Changing a minibinder against a PqqD family protein

The target, a PqqD family protein from Gammaproteobacteria: MNHLQSIIGRATQVCYTQIAHDEIVILNPIDENFYHLNESAVDLWLSLETPKTVLELAQVLAKKYAGHAKLYQQDVIDWIDDTKQKGILITMENVNATTHA

The starting design, a 91-residue minibinder: QDEEEHKLKWHATPLSFNELIQIIFRLERLAEKIAEEEEDEEEKEEIKELLADIQDIIKRAIEEEDEEEQEEEIKYLLEKAIRYLHKRKKQ

The two are predicted to dock like this:
């Protein structure tokens, strides 16, 4: 059902600029669409400078907006699903769990 | 006790024409600030050229009524601006 341990990252090809403290504009060059992130989505996006689990993202919101991370988990999942469908976030493969040449 | 204070707020949607216009205005402000603070003459000229393009788009948006043609020009400028500003921060 929920994959709270799924690791989420930014799609490597997207470009973005922060135009205000609470506003980011993203270009997805694959579909040539622009996306406007504001408010809590900016917090999530900035935290994703390094990949994070779904649970960690909910904790980012809980820390900033008060409340337990559990209150934000489904909203974070919904946001991730929407942004993955648009190609600006991805689920990362676990490279640390495997040894390769 | 305001339970609405716990509600997550975000917008990760494709931009409408009105949102494109608002973003262009904010980019004008950002470009002006960058141009004032930039000390490297070559970088300063680059941002001033971007600022001039932004100001031209704003002027034409005020004077013209054909939103579809303006939308394509605005999107092209926005792509150029975001690519430049994104690359600039990495360097």
């Amino acid at each position: 059902m929920n994959h709270l341990q799924s690791i989420i990252g930014r799609a490597t090809q997207v470009c973005y600029t922060q135009i205000a403290h609470d506003e980011i504009v993203i270009l997805n060059p694959i579909d040539e669409n622009f996306y406007h992130l504001n408010e809590s989505a900016v917090d999530l996006w900035l935290s994703l400078e390094t990949p994070k689990t779904v649970l960690e993202l909910a904790q980012v919101l809980a820390k900033k907006y008060a409340g337990h991370a559990k209150l934000y988990q489904q909203d974070v999942i919904d946001w991730i699903d929407d942004t993955k469908q648009k190609g600006i976030l991805i689920t990362m493969e676990n490279v640390n769990a495997t040894t390769h040449a | 006790q305001d339970e609405e204070e716990h509600k997550l707020k975000w917008h990760a949607t494709p931009l409408s024409f009105n949102e494109l216009i608002q973003i262009i205005f904010r980019l004008e402000r950002l470009a002006e600030k960058i141009a004032e603070e930039e000390e490297d003459e070559e970088e300063k000229e680059e941002i001033k050229e971007l600022l001039a393009d932004i100001q031209d788009i704003i002027k034409r948006a005020i004077e013209e009524e054909d939103e579809e043609e303006q939308e394509e020009e605005i999107k092209y400028l926005l792509e150029k601006a975001i690519r430049y500003l994104h690359k600039r921060k990495k360097q």

The site spanned the target's strands, including Val25, Leu27 and Phe34, and a helical patch around Ser40 and Trp79. The binder met the strands with its second and fourth helices and a loop, and the patch with its first helix. All structures here were modelled, and the binding outcomes are predictions drawn from them. Each design changed the template, the best binder so far, initially the starting design.

The first design changed lysine 9 to glycine, histidine 11 to threonine and arginine 83 to leucine. Lys9 had contacted target Glu39 and Ser40, His11 had grazed His36, and Arg83 had rested on Leu27. It was predicted to be a weaker binder than the template. Gly9 and Thr11 made backbone hydrogen bonds to target Asn38 and His36, and Leu83 added Cys15. However, binder Glu79 now sat near target Glu32, and repulsion may have contributed.

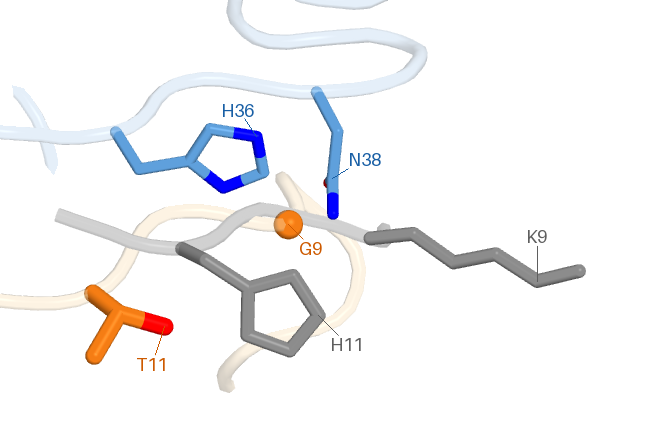
Lysine 9 to glycine and histidine 11 to threonine near target His36 and Asn38, with the old binder laid onto the new pose (old side chains gray, new orange, target blue). Dashes in these pictures mark polar contacts in a single prediction; the discussion ignores those that don't recur across predictions.

Next came leucine 8 to lysine, isoleucine 82 to leucine and arginine 83 to phenylalanine. Leu8 had touched target Ser40, Leu61 and Asp75, while Ile82, beside Arg83, had nestled among Cys15, Tyr16, Val25, Leu27 and Phe34. This variant was dropped, with far worse predicted binding. It could not be placed reliably on the target, leaving no contacts to explain why.

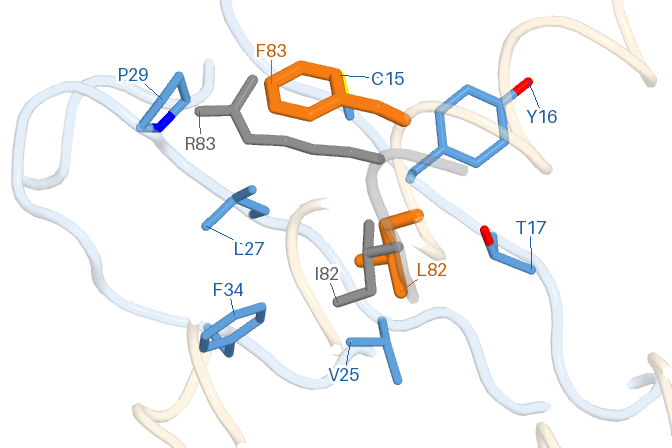
Isoleucine 82 to leucine and arginine 83 to phenylalanine, with target Cys15, Leu27 and Phe34.

Isoleucine 82 to leucine returned with arginine 26 to histidine and histidine 86 to methionine. Arg26 had formed a salt bridge with target Glu23, and His86 a hydrogen bond to Tyr16's backbone. Versus the template, predicted binding was worse. Both links vanished, and Leu82 traded target Val25 for Thr17. The lost charge pair or altered packing could have been responsible.

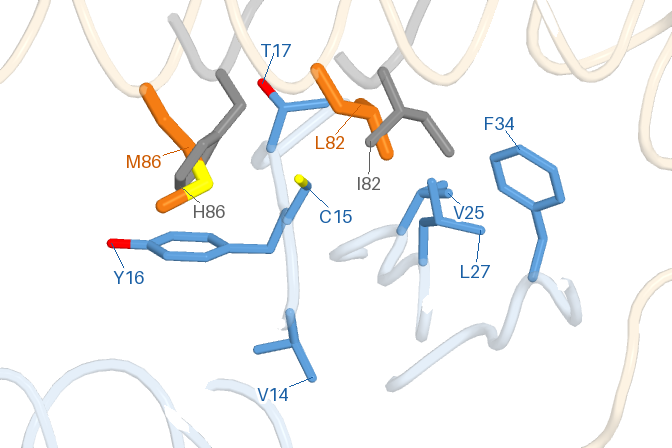
Isoleucine 82 to leucine and histidine 86 to methionine, with target Tyr16, Thr17 and Val25.

Another design changed histidine 6 to asparagine, lysine 9 to arginine and threonine 13 to valine. Lys9 had lain against target Glu39, while His6 had only brushed Leu71 and its surroundings, and Thr13 Tyr35 and its neighbours. Predicted binding held. Asn6 found no lasting partner and the other two made glancing contacts, suggesting these side chains contributed little.

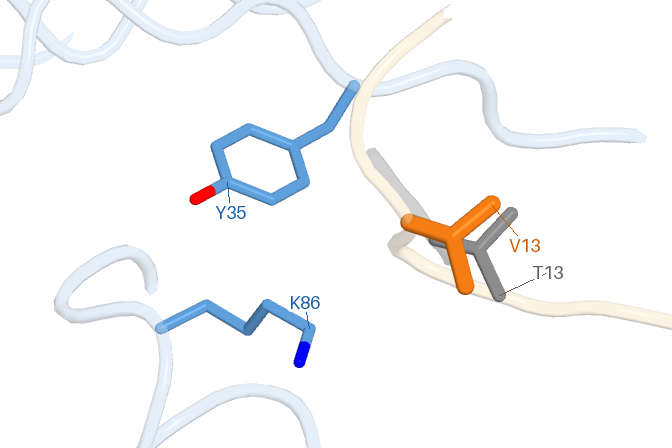
Threonine 13 to valine, with target Tyr35 and Lys86.

Leucine 8 to lysine was then combined with tryptophan 10 to asparagine and histidine 86 to isoleucine. Like Leu8, Trp10 had occupied the target's helical patch, against Asp75 and Trp79, while His86 had met Cys15 and Tyr16. Predicted affinity was far lower, and no dependable complex emerged. Replacing a broad aromatic ring with a small amide is a plausible cause, though it was not isolated.

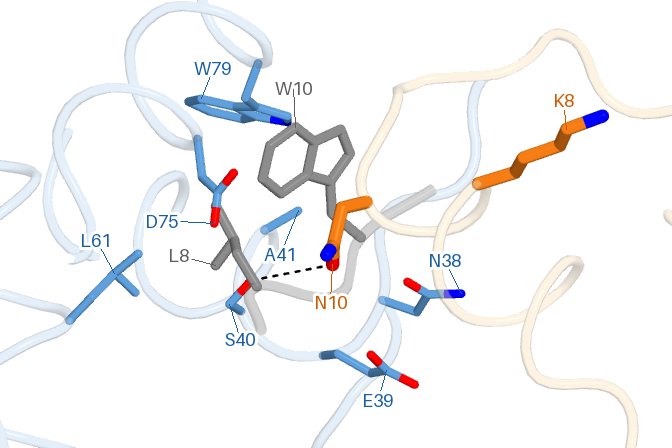
Tryptophan 10 to asparagine and leucine 8 to lysine, with target Ser40, Asp75 and Trp79.

The next changes were leucine 15 to lysine, isoleucine 82 to glutamine and arginine 83 to serine. Leu15 had paired backbones with target Phe34 and leaned on its side chain, and the other two had covered Leu27. The result was predicted to be a much weaker binder, with no settled placement. Polar replacements probably suited this greasy surface poorly.

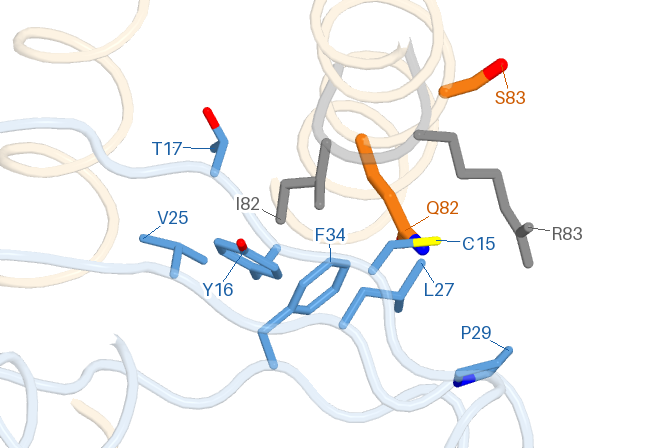
Isoleucine 82 to glutamine and arginine 83 to serine near target Leu27 and Phe34, with the variant laid onto the earlier pose.

Isoleucine 23 to valine shortened a side chain resting on target Val25. The prediction showed no real gain or loss. Val23 kept that contact and also met target Ile19, so a smaller hydrophobic residue apparently sufficed.

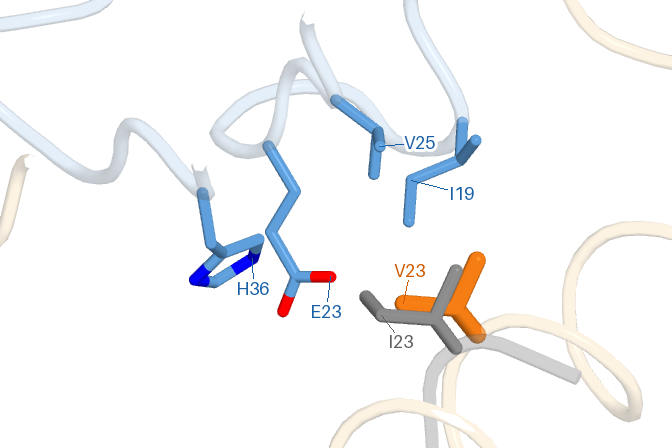
Isoleucine 23 to valine, with target Ile19 and Val25.

Then came threonine 13 to isoleucine, glutamate 79 to aspartate and arginine 83 to leucine. Thr13 had skimmed the target, Glu79 had lain across Leu27 and Phe34, and Arg83 had touched Leu27. Against the template, modelled binding was far worse, and the binder's position was uncertain. Aspartate brings its charge closer to the backbone and offers less carbon for packing, which may have mattered.

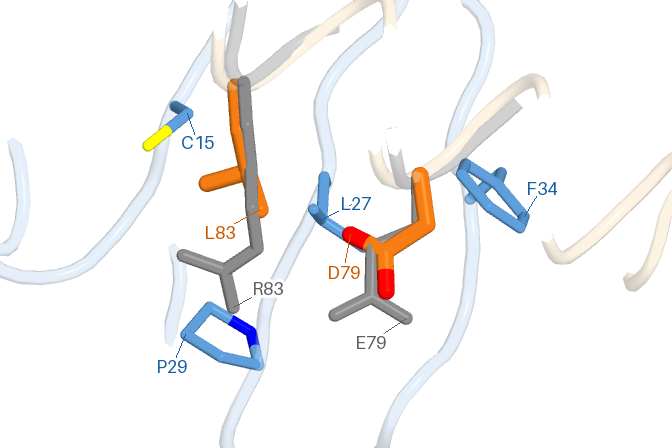
Glutamate 79 to aspartate and arginine 83 to leucine, with target Leu27 and Phe34.

The following design changed proline 14 to arginine, leucine 20 to glutamine and isoleucine 23 to methionine. Pro14 had touched target Tyr35, Leu20 had grazed Phe34, and Ile23 had sat on Val25. Predicted binding improved greatly, and this became the template. Arg14 added target Asn33, Gln20 settled against Phe34, and Met23 added Ile19. Binder Thr13 gained a backbone hydrogen bond with target His36, and binder Trp10 reached Ser40 and Leu44. The loop seems to have seated better, though no single change can take the credit.

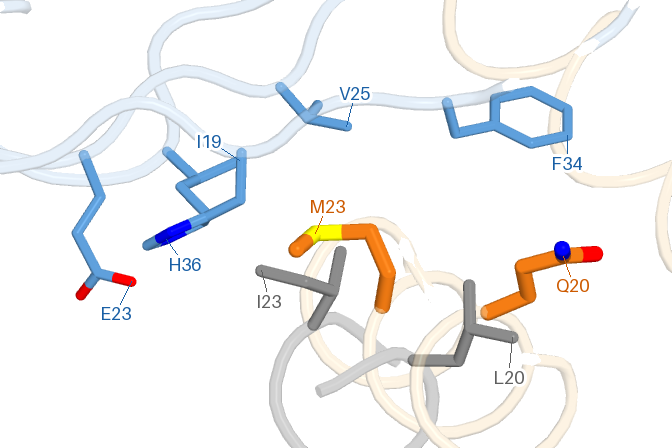
Isoleucine 23 to methionine and leucine 20 to glutamine, with target Ile19, Val25 and Phe34.

Leucine 8 to glutamate altered a residue that by now only brushed target Asp75. Predicted affinity was higher, and this design became the template in turn. Glu8 had no consistent target partner, so contacts do not explain the gain. Glutamate may simply suit an exposed helical position better.

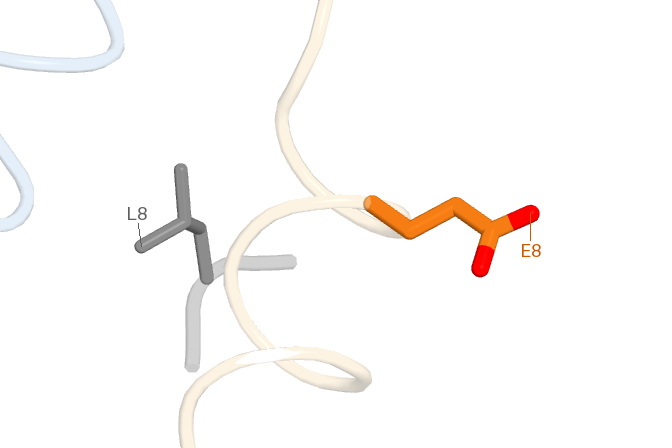
Leucine 8 to glutamate, with the old binder laid onto the new pose and no target residue close enough to draw.

Histidine 6 to glutamate and alanine 31 to valine, both at positions clear of the target, accompanied isoleucine 82 to valine in the hydrophobic cluster. This variant was a weaker predicted binder. Glu6 and Val31 stayed out of contact, while Val82 kept target Cys15 and Tyr16 but lost Val25, Leu27 and Phe34. The shorter side chain was the likeliest cause.

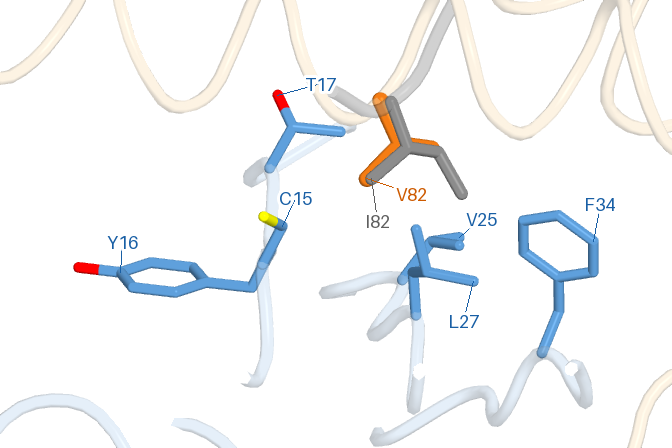
Isoleucine 82 to valine, with target Cys15, Val25, Leu27 and Phe34.

Histidine 86 to phenylalanine replaced the ring that hydrogen-bonded to target Tyr16's backbone. Predicted binding neither gained nor lost. Phe86 still lay against Cys15 and Tyr16, although the bond disappeared, as did binder Lys89's contact with Tyr16. Packing seemed enough here.

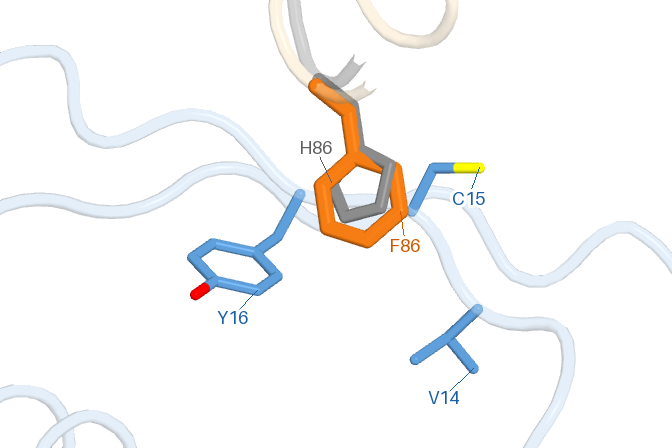
Histidine 86 to phenylalanine, with target Cys15 and Tyr16.

Next were histidine 11 to arginine, arginine 14 to asparagine and isoleucine 82 to glutamate. His11 had touched target Asp82, Arg14 had met Asn33 and Tyr35, and Ile82 had filled the hydrophobic cluster. Versus the template, predicted binding was far worse, without a trustworthy complex. Burying a charge at binder position 82 would probably be costly, though the loop changes may share the blame.

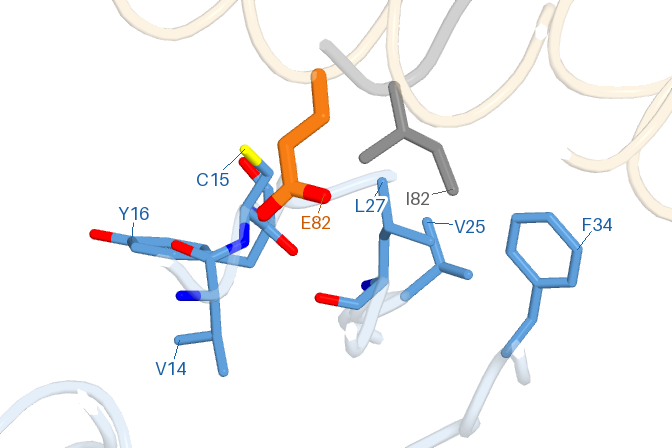
Isoleucine 82 to glutamate near target Val25, Leu27 and Phe34, with the variant laid onto the earlier pose.

Histidine 86 to tyrosine revisited the residue beside target Cys15 and Tyr16. Computed binding held steady. Like phenylalanine, Tyr86 kept the packing without the hydrogen bond, again suggesting the bond was dispensable.

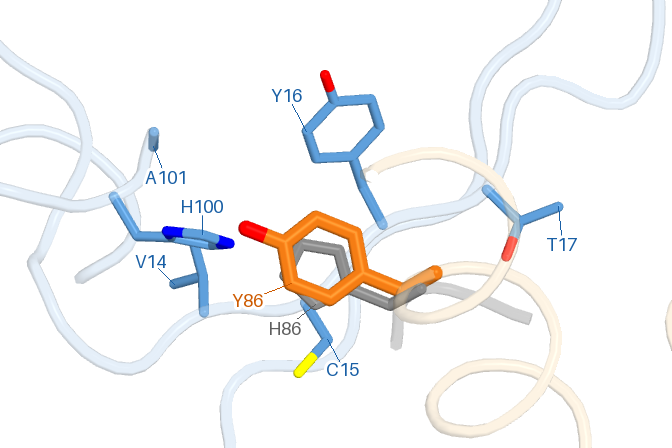
Histidine 86 to tyrosine, with target Cys15, Tyr16 and Thr17.

Threonine 13 to arginine changed the loop residue bonded to target His36. Predicted affinity was about the same. Arg13 kept the hydrogen bond, which joined backbone to backbone and presumably depended little on the side chain.

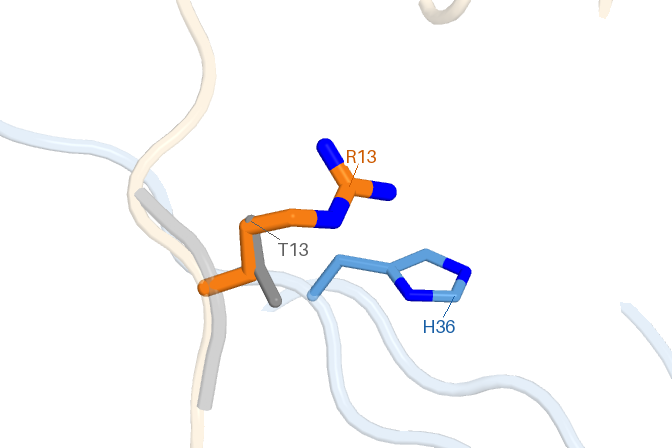
Threonine 13 to arginine, with target His36.

Leucine 78 to methionine changed a residue lying against target Phe34. The variant was predicted to be about as effective a binder as the template. Met78 kept the contact, probably because it offers similar hydrophobic bulk.

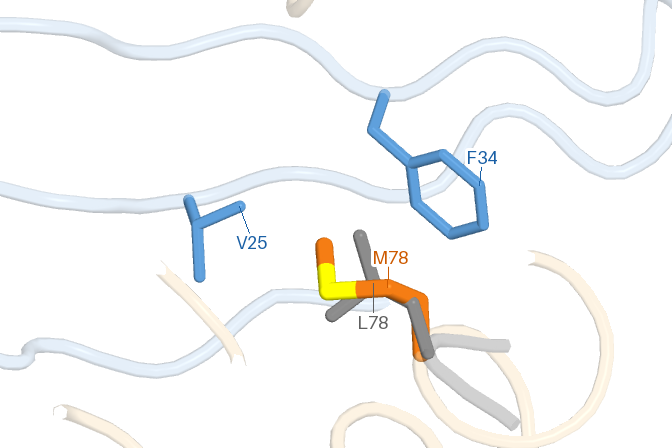
Leucine 78 to methionine, with target Val25 and Phe34.

Another design changed alanine 12 to serine, arginine 26 to tyrosine and leucine 30 to glutamine. Ala12 had rested on target Tyr35, Arg26 had paired with Glu23, and Leu30 had skimmed Thr17 and Gln18. It was dropped, with much worse predicted binding. Ser12 hydrogen-bonded to target Asp82, Thr83 and Lys86, Tyr26 to Ile19's backbone, and Gln30 to Gln18's. These bonds apparently could not offset losing the salt bridge and the Tyr35 packing.

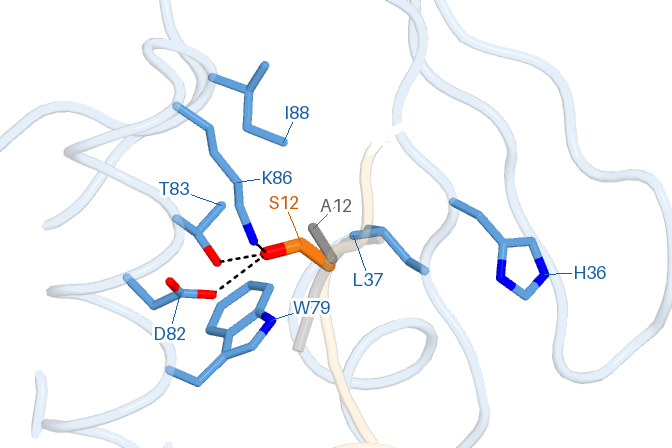
Alanine 12 to serine, with target Asp82, Thr83 and Lys86.

The best design overall, predicted to bind far better than the start through a confidently modelled interface, carried leucine 8 to glutamate, proline 14 to arginine, leucine 20 to glutamine and isoleucine 23 to methionine.

Its sequence: QDEEEHKEKWHATRLSFNEQIQMIFRLERLAEKIAEEEEDEEEKEEIKELLADIQDIIKRAIEEEDEEEQEEEIKYLLEKAIRYLHKRKKQ

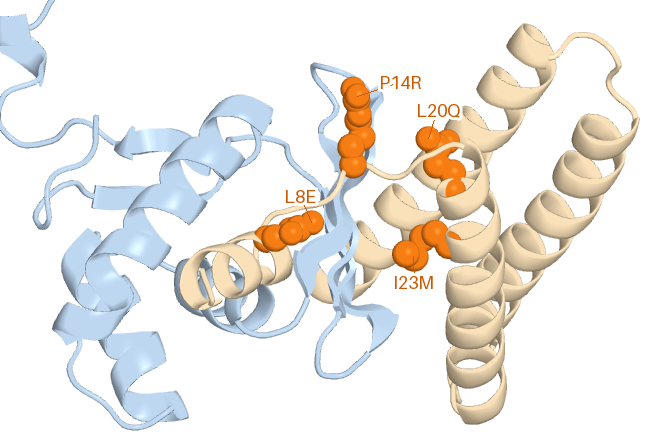
The final complex, with the target pale blue, the binder pale orange and changed side chains as orange spheres.

The predictions favor a binder that covers the target's Val25, Leu27 and Phe34 with hydrophobic side chains: isoleucine at 82, leucine at 15, and leucine or methionine at 78. They favor Trp10 in the helical patch, Arg26 opposite target Glu23, and a loop whose backbone pairs with target Phe34 and His36. Binder Arg14, Gln20 and Met23 helped as a set, and Glu8 helped alone. Position 86 accepted other aromatic rings, and position 13 accepted arginine.

Designs that replaced Ile82, Trp10, Leu15, Arg26, Glu79 or Arg83 all had poorer predicted binding, though always alongside other changes. The predictions therefore argue against shrinking or adding polarity to the hydrophobic core of the interface, and against trading packing and the salt bridge for extra hydrogen bonds.